# Mutations in an antibody Fv directed at a DUF6455 domain-containing protein

The target is a DUF6455 domain-containing protein from Rhodobacterales.

Target sequence: MGFLSYFQRLDRAGRLFNGMADRMGVDVRADNGSEAGVAAYRGALMRCANCARPETCAGWQVEHHTAAAPPDYCRNRDVLEAMMRS

Starting Fv, numbered sequentially along each chain: VH: EVQLLESGGGVVQPGGSLRLSCAASGFTSKTFANNWVRQAPGRGLEWVSAILRSTGLPYYADSVKGRFTISRDNSKNTLYLQMNSLRAEDTAVYYCAKSETIGDSDYDPGAIIYWGQGTLVTVSS VL: DIVMTQSPLSLPVTPGEPASISCRSSQSLLDSDGDNWLDWYLQKPGQSPQLLIYLASNRFSGVPDRFSGSGSGTDFTLKISRVEAEDVGVYYCMQGMQLPYTFGQGTRLEIK

Backbone model:
């Protein structure tokens, strides 16, 4: 898969992950984070980029303005829930 | 109309620093990455760095890793390149450039579409 | 890095005649969806690069239909069916398959 396609996939993944975090009240930041925080964010983005249900996730987000948890299929559930507790 | 304008070029000694800016005007919702591409005098094009729109994550060519930092200020619609530890081989015209989808869908192909006019960086003792 | 090799590096052409530029990559640019991540740019004298062809064969908006791209995998060709004076400049192929993005050395097209 080409890097232009790779960047497009990552851009969509970024929008979906950030959108989910926003609904949960979690503030995720890559621009000024530690190396460990940036690595965790990159890992979360890769899980979203490889998600089998990106359109389902987008539709769910349209229907849910806030949420206590992501949908059950979300591979970033543990990361997002951990960020909520911090 | 989308327009990009680079600034901040100049003459510096080896080991010096410069900060380039790229001011963008015009509406664009299709950008997925912002790039720096350089062209040494009389030479070809070389991709230097990109920042992903949705995440702000930076990417670099090996030749500049650790010396250059790409960043952005979304409130000013401006892209930056902080260049440290400059070397003679960094002498080039530096272009900022936007990668955009060609079409309305996230699944449509993309390419580097908009380019600025370039700003010259000369590293000379 | 994927090495992009263009030929010829200099191409003098009589106006009205065809021109052909070759670009070869050191690795396949064909992805699993069947797309070739090869773009063509023109840099006219004193100007910034402009996109001509994307994904090997698609003309970008506003590009005259005398320009066409073809090829797959590692071998790509840009053709101009009838060269005009405004076509003078340096033509670059670029691979977008992987980082770092890499360009060919350029082909300088001149009117003889």
């Amino acid at each position: 898969m080409g890097f232009l396609s790779y960047f497009q996939r990552l851009d969509r993944a970024g929008r979906l992950f950030n959108g989910m975090a926003d609904r949960m009240g979690v503030d995720v930041r890559a621009d000024n984070g530690s190396e460990a925080g940036v690595a965790a964010y990159r890992g979360a983005l890769m899980r979203c980029a490889n998600c089998a249900r990106p359109e389902t996730c987008a539709g769910w987000q349209v229907e849910h303005h806030t949420a206590a948890a992501p949908p059950d299929y979300c591979r970033n559930r543990d990361v997002l829930e951990a960020m909520m507790r911090s | 109309e989308v327009q990009l304008l680079e600034s901040g070029g100049g003459v510096v000694q080896p080991g010096g620093s410069l900060r380039l800016s790229c001011a963008a005007s015009g509406f664009t919702s299709k950008t997925f990455a912002n790039n720096w591409v350089r062209q040494a005098p009389g030479r070809g094009l070389e991709w230097v760095s990109a920042i992903l729109r949705s995440t702000g994550l930076p990417y670099y060519a090996d030749s500049v890793k650790g010396r250059f930092t790409i960043s952005r200020d979304n409130s000013k619609n401006t892209l930056y390149l902080q260049m440290n530890s400059l070397r003679a081989e960094d002498t080039a015209v530096y272009y900022c450039a936007k990668s955009e989808t060609i079409g309305d869908s996230d699944y449509d192909p993309g390419a580097i579409i908009y380019w600025g006019q370039g700003t010259l960086v000369t590293v000379s003792s | 890095d994927i090495v992009m090799t263009q030929s010829p590096l200099s191409l003098p052409v009589t106006p009205g005649e065809p021109a052909s530029i070759s670009c070869r990559s050191s690795q396949s640019l064909l992805d699993s969806d069947g797309d070739n991540w090869l773009d063509w740019y023109l840099q006219k004298p004193g100007q910034s690069p402009q996109l001509l062809i994307y994904l090997a064969s698609n003309r970008f908006s506003g590009v005259p239909d005398r320009f066409s791209g073809s090829g797959s995998g590692t071998d790509f060709t840009l053709k101009i069916s009838r060269v005009e004076a405004e076509d003078v400049g340096v033509y670059y192929c670029m691979q977008g398959m992987q980082l770092p993005y890499t360009f060919g050395q350029g082909t300088r097209l001149e009117i003889k």

All structures described here, and all gains, losses and ties in binding, are computed rather than measured.

## VL L99R

The first design carries VL L99R and is predicted to bind far more weakly than the reference (the best design so far, here the starting Fv). In CDR-L3, L99 packs against target F3 and F7. The mutant has no reliable pose, but a long, charged side chain is plausibly a poor fit between these nonpolar rings.

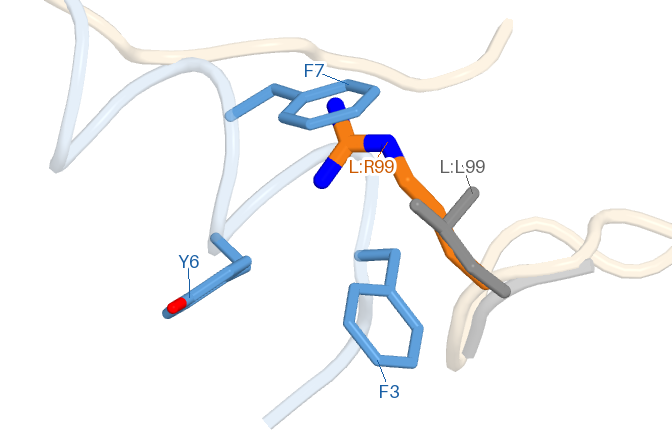
VL L99R is overlaid on the reference pose near target F3, Y6 and F7, with the old side chain gray, the new one orange and the target blue. Throughout, dashed lines are the polar contacts of just the one model drawn; the description keeps to bonds found in a majority of the models.

## VH L52F/Y59Q

Following VH L52F/Y59Q, the target is predicted to be bound far worse than by the reference. Both positions lie in CDR-H2: L52 rests on target F7, L10 and D11, and Y59 on F7. No dependable pose emerges. Crowding at 52 or loss of the ring at 59 could be responsible.

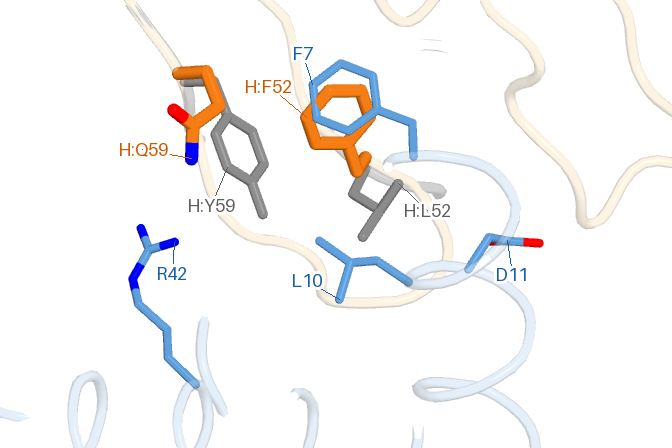
VH L52F/Y59Q is overlaid on the reference pose beside target F7, L10, D11 and R42.

## VH F32L/D106Y and VL D39K

The predicted affinity conferred by VH F32L/D106Y with VL D39K trails that of the reference. VH F32, in CDR-H1, covers target L4, F7, Q8 and D11; VH D106, in CDR-H3, forms a salt bridge with R15; and VL D39 grazes L4. The mutations shrink a ring to an aliphatic group, remove an ion pair and reverse a charge. The resulting pose is too uncertain to apportion the loss.

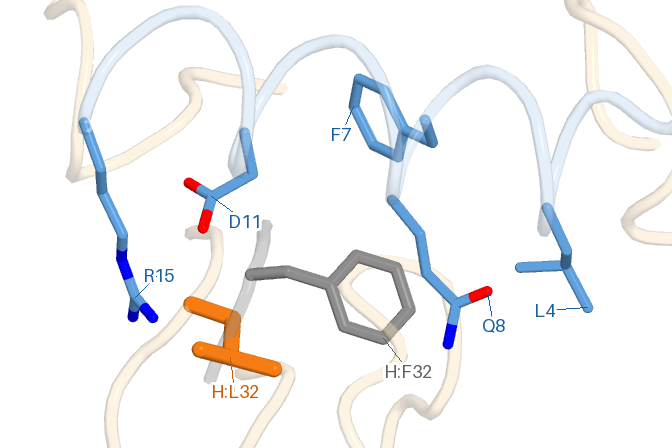
VH F32L is shown with target L4, F7, Q8, D11 and R15.

## VH T55L

With VH T55L alone, the binder is predicted to bind far more weakly than the reference. T55, in CDR-H2, lies against target Y41 and L45. Leucine might seem suited to such neighbors, yet no convincing pose is found. The site may need threonine's compactness, or the loop its hydroxyl.

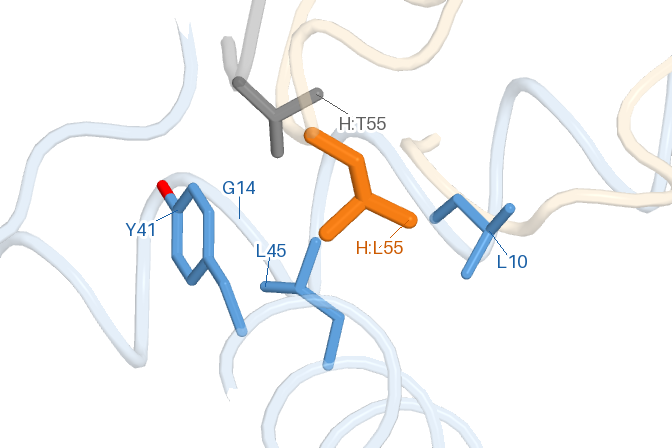
VH T55L is overlaid on the reference pose near target L10, G14, Y41 and L45.

## VL W37Y/L55I

After VL W37Y/L55I, the target is expected to be bound better than by the reference. In CDR-L1, W37 contacts target G2, L4 and S5, whereas Y37 lies against F3, L4 and S5 and hydrogen-bonds to the L4 backbone. VL G96 and Y101 also gain hydrogen bonds to the backbones of target Y6 and F7.

Neither residue at VL 55, in CDR-L2, makes a steady contact. Tyrosine's combination of ring and hydroxyl is thus the likelier cause, though it is not tested alone. This design becomes the reference.

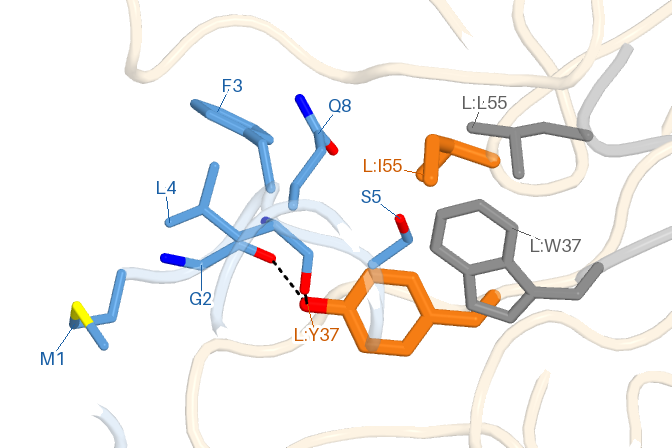
VL W37Y/L55I is shown with target M1, G2, F3, L4, S5 and Q8.

## VH L52H/T55R

The computed affinity conferred by VH L52H/T55R falls far below that of the reference. L52 packs against target F7 and L10, and T55 against Y41 and L45. The mutant cannot be placed with confidence. Histidine brings polarity to a hydrophobic patch, and arginine adds bulk and charge near target R42; either may be unfavorable.

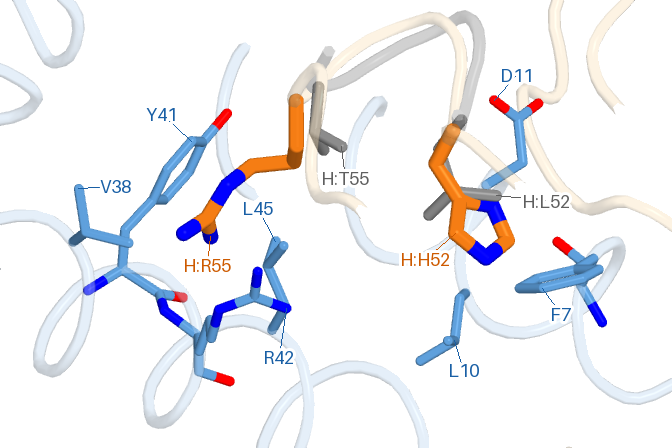
VH L52H/T55R is overlaid on the reference pose among target F7, L10, D11, V38, Y41, R42 and L45.

## VH A50L and VL G96S/L99G

Combining VH A50L with VL G96S/L99G gives a binder predicted to bind more strongly than the reference. VH L50, in CDR-H2, offers a larger nonpolar surface to target F7, which alanine also touched. In CDR-L3, S96 preserves the main-chain hydrogen bond to target Y6, while G99 largely gives up leucine's packing on Y6 and F7.

Elsewhere, VH R53 and S99 gain hydrogen bonds to target D11 and Q8, and VH F32 loses its packing on F7, Q8 and D11. No single mutation can be credited, but leucine at VL 99 is dispensable here, suggesting that arginine's earlier cost came from its bulk or charge. All three mutations are carried forward.

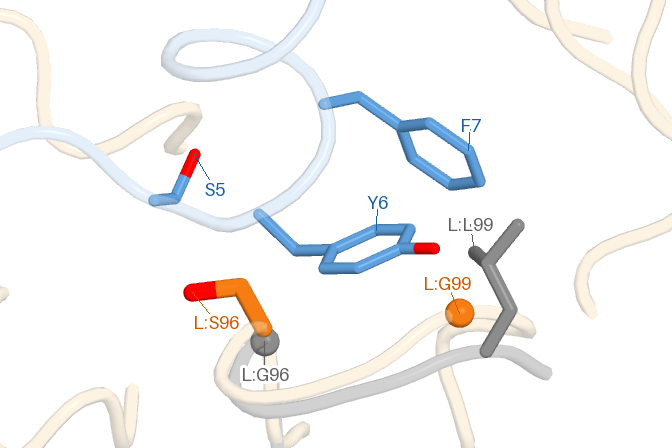
VL G96S/L99G is shown with target S5, Y6 and F7.

## VH S54K/Y59W/Y107W

Following VH S54K/Y59W/Y107W, predicted binding is far worse than with the reference. S54, in CDR-H2, sits close against the target helix, hydrogen-bonding to D11 and N18. Y59 covers target F7 and L10, and Y107, in CDR-H3, covers M1 to F3. Every replacement is larger, so crowding is plausible, but there is no trustworthy pose to confirm it.

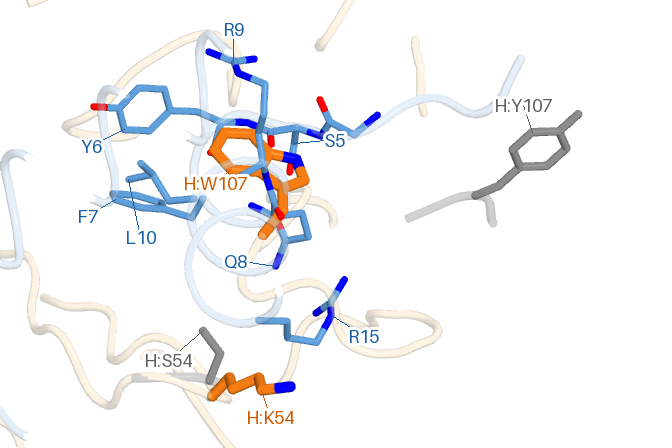
VH S54K and Y107W are overlaid on the reference pose near target L4 to L10 and R15.

## VH P109G

The predicted affinity conferred by VH P109G exceeds that of the reference. In CDR-H3, P109 packs on target F3 and makes a backbone hydrogen bond to S5; glycine only brushes S5, F7 and Q8. Its neighbors gain, however: VH Y107 reaches target L4 and Q8, and the VH D106 backbone bonds to R15, although some CDR-H2 contacts are lost. Removing proline's ring probably lets the loop settle against the helix. This design is the new reference.

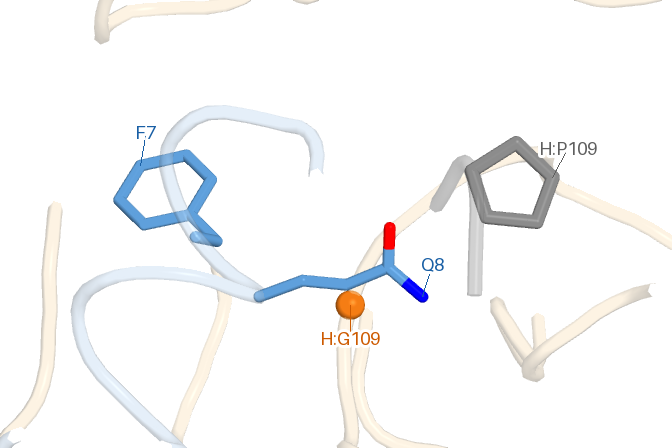
VH P109G is shown near target F7 and Q8, with the old binder overlaid on the new pose.

## VH S54G

The design with VH S54G is predicted to bind more weakly than the reference. Serine hydrogen-bonds to both the side chain and backbone of target D11, packs on G14, and bonds through its own backbone to N18. Glycine keeps only glancing contact with D11 and N18. A small hydroxyl-bearing residue appears well matched to the tight space over G14.

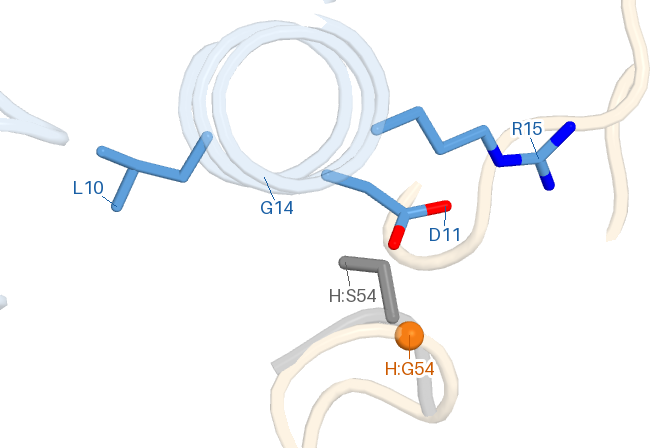
VH S54G is shown with target L10, D11, G14 and R15.

## VH Y59F/D108F

After VH Y59F/D108F, the target is expected to be bound worse than by the reference. F59 retains tyrosine's packing on target F7 and L10. In CDR-H3, D108 packs against target D11 and makes a backbone hydrogen bond to it despite their like charges, whereas F108 has no steady contact. VH I102 gains contacts, but VH S54, D106 and Y107 each lose some. Disturbance of CDR-H3 is a likely cause, though the missing hydroxyl at 59 may contribute.

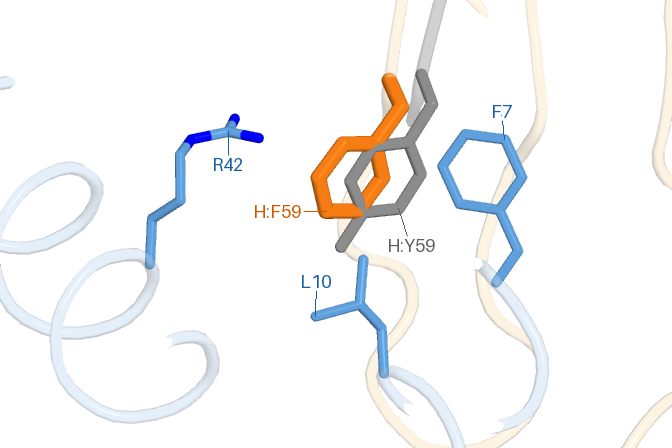
VH Y59F is shown with target F7, L10 and R42.

## VH Y59H and VL Y54W/S96D

The modelled affinity conferred by VH Y59H with VL Y54W/S96D trails that of the reference. The smaller VH H59 reaches target F7 but no longer L10, and CDR-H2 also loses packing on Y41 and a hydrogen bond to R42. VL W54, in the framework, keeps its contact with target F3, while VL D96 keeps the bond to Y6 and adds packing on S5. The losses cluster in CDR-H2, which implicates histidine without isolating it.

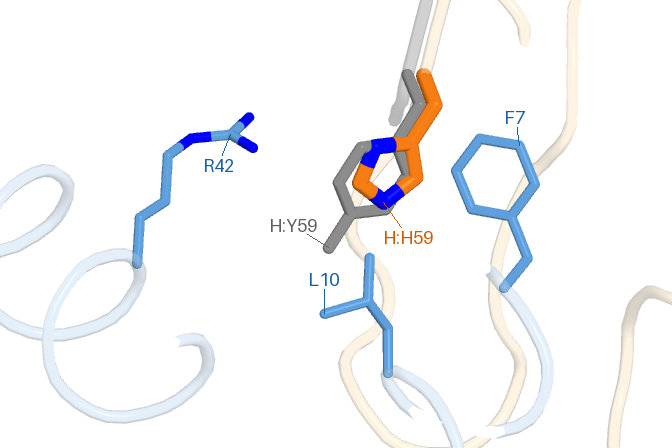
VH Y59H is shown with target F7, L10 and R42.

## VH L50F/G110D

With VH L50F/G110D, the binder is predicted to bind about as strongly as the reference. F50 packs on target F7, as leucine does. In CDR-H3, D110 turns glycine's slight contact into hydrogen bonds with target S5 and packing on L4, S5 and Q8. However, VH Y107 leaves L4 and Q8, and VH D106 loses its bond to R15. Gains and losses may cancel, and the reference is unchanged.

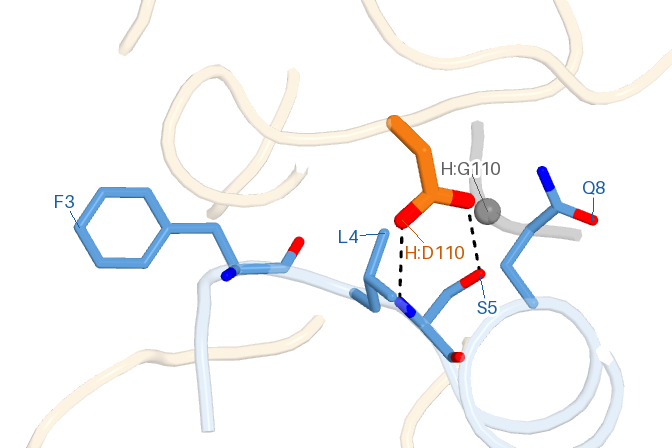
VH G110D is shown near target F3, L4, S5 and Q8, with the old binder overlaid on the new pose.

## VH D104A and VL D33K/Y37S

Following VH D104A with VL D33K/Y37S, predicted binding is worse than with the reference. VH 104, in CDR-H3, has no steady contact before or after, and VL K33, in CDR-L1, gains only a graze of target G2. VL S37 still touches target F3 but lacks tyrosine's packing on L4 and S5 and its bond to the L4 backbone. Serine's hydroxyl probably cannot reach that far.

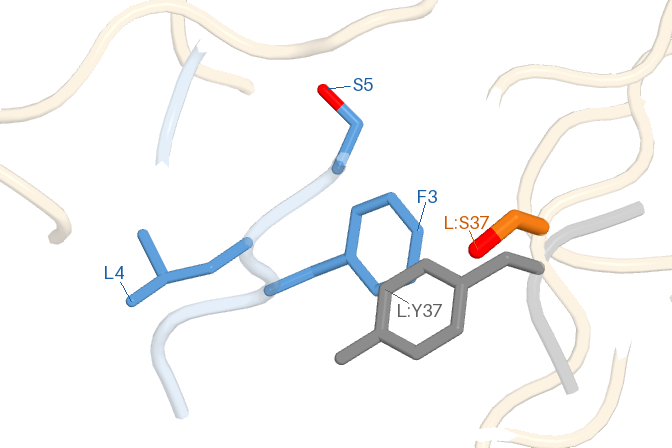
VL Y37S is shown with target F3, L4 and S5.

## VH D104A and VL D33N

The predicted affinity conferred by VH D104A with VL D33N roughly equals that of the reference, which is retained. Neither position steadily contacts the target before or after mutation, and both negative charges appear dispensable. This suggests that the previous design's loss arose in VL, more likely from Y37S than from D33K.

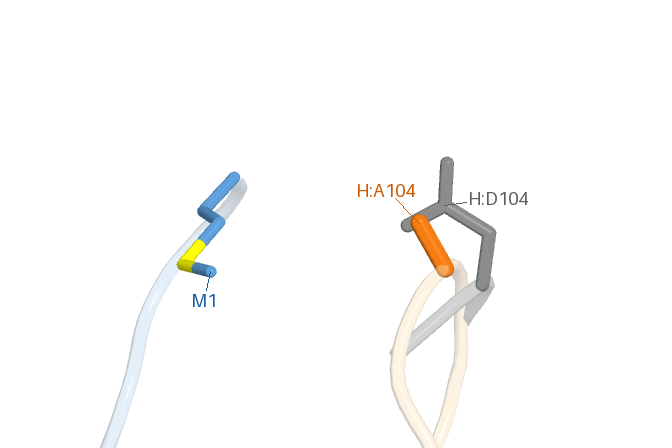
VH D104A is shown with target M1.

## VH Y59E and VL D35P

Pairing VH Y59E with VL D35P gives a binder predicted to bind more weakly than the reference. VH E59 forms a salt bridge with target R42 and still touches F7, but leaves L10. VH S54 also loses hydrogen bonds, while VH F32 regains packing. In CDR-L1, P35 contacts target F3 as aspartate does. An exposed ion pair may be poor compensation for aromatic packing, though proline could also strain its loop.

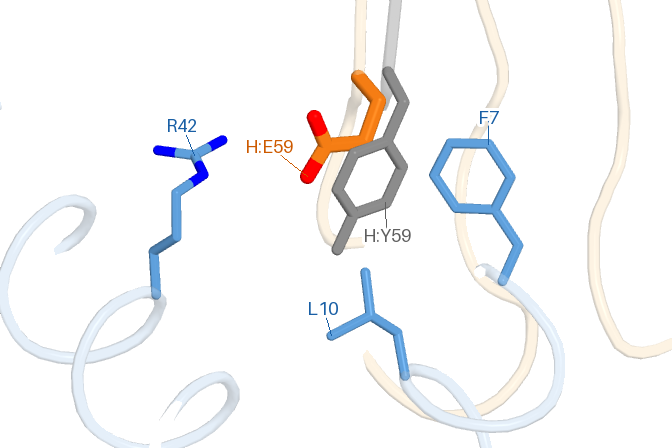
VH Y59E is shown with target F7, L10 and R42.

## VH G109E

After VH G109E, the target is expected to be bound worse than by the reference. Glutamate only skims target S5, where glycine also brushes F7 and Q8. VH Y107 and D108 lose their contacts with target D11, although CDR-H2 recovers some of its own. Since glycine outperforms both proline and glutamate, this position probably needs its small size or backbone freedom.

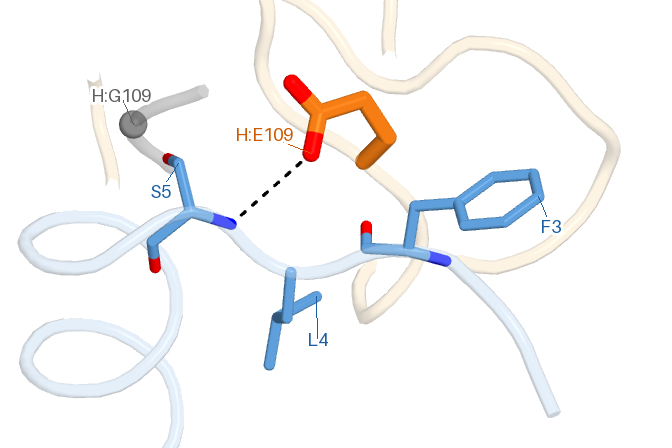
VH G109E is shown near target F3, L4 and S5, with the old binder overlaid on the new pose.

## What the target asks of a binder

The best design carries VH A50L/P109G and VL W37Y/L55I/G96S/L99G. It is predicted to bind far more strongly than the starting Fv, with moderate confidence in the modelled interface.

Final sequence: VH: EVQLLESGGGVVQPGGSLRLSCAASGFTSKTFANNWVRQAPGRGLEWVSLILRSTGLPYYADSVKGRFTISRDNSKNTLYLQMNSLRAEDTAVYYCAKSETIGDSDYDGGAIIYWGQGTLVTVSS VL: DIVMTQSPLSLPVTPGEPASISCRSSQSLLDSDGDNYLDWYLQKPGQSPQLLIYIASNRFSGVPDRFSGSGSGTDFTLKISRVEAEDVGVYYCMQSMQGPYTFGQGTRLEIK

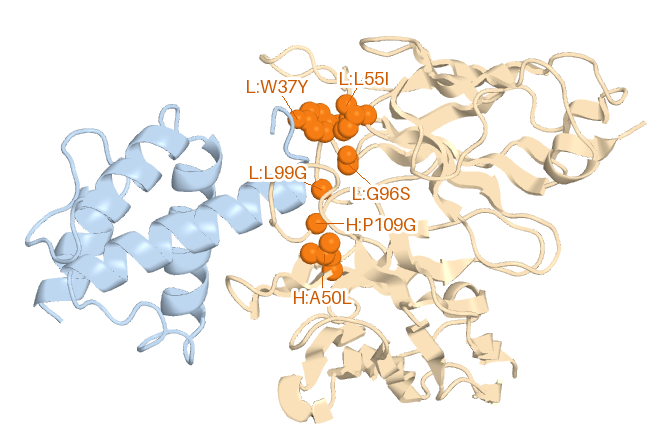
The final complex is shown with the target pale blue, the binder pale orange and the side chains that differ from the start as orange spheres.

The predictions favor nonpolar cover for target F7 and L10, supplied by VH W47, L50, L52 and Y59 and by VL Y101. Every design that replaces VH L52 or Y59 fares worse, though always alongside other mutations. Along the target helix, they favor a small hydrogen-bonding serine at VH 54 for D11 and N18, and glycine at VH 109, which appears to let VH D106, Y107 and D108 engage the stretch from Q8 to R15. Compact VH T55 suits target Y41 and L45.

At the target's N-terminal end, the models favor tyrosine at VL 37, which both packs against F3 to S5 and bonds to the backbone, together with the main-chain bond from VL 96 to Y6.

They disfavor larger residues at VH 55, arginine at VL 99, glycine at VH 54, and proline or glutamate at VH 109. An added salt bridge or hydrogen bond is no assurance of a predicted gain when neighboring contacts are lost.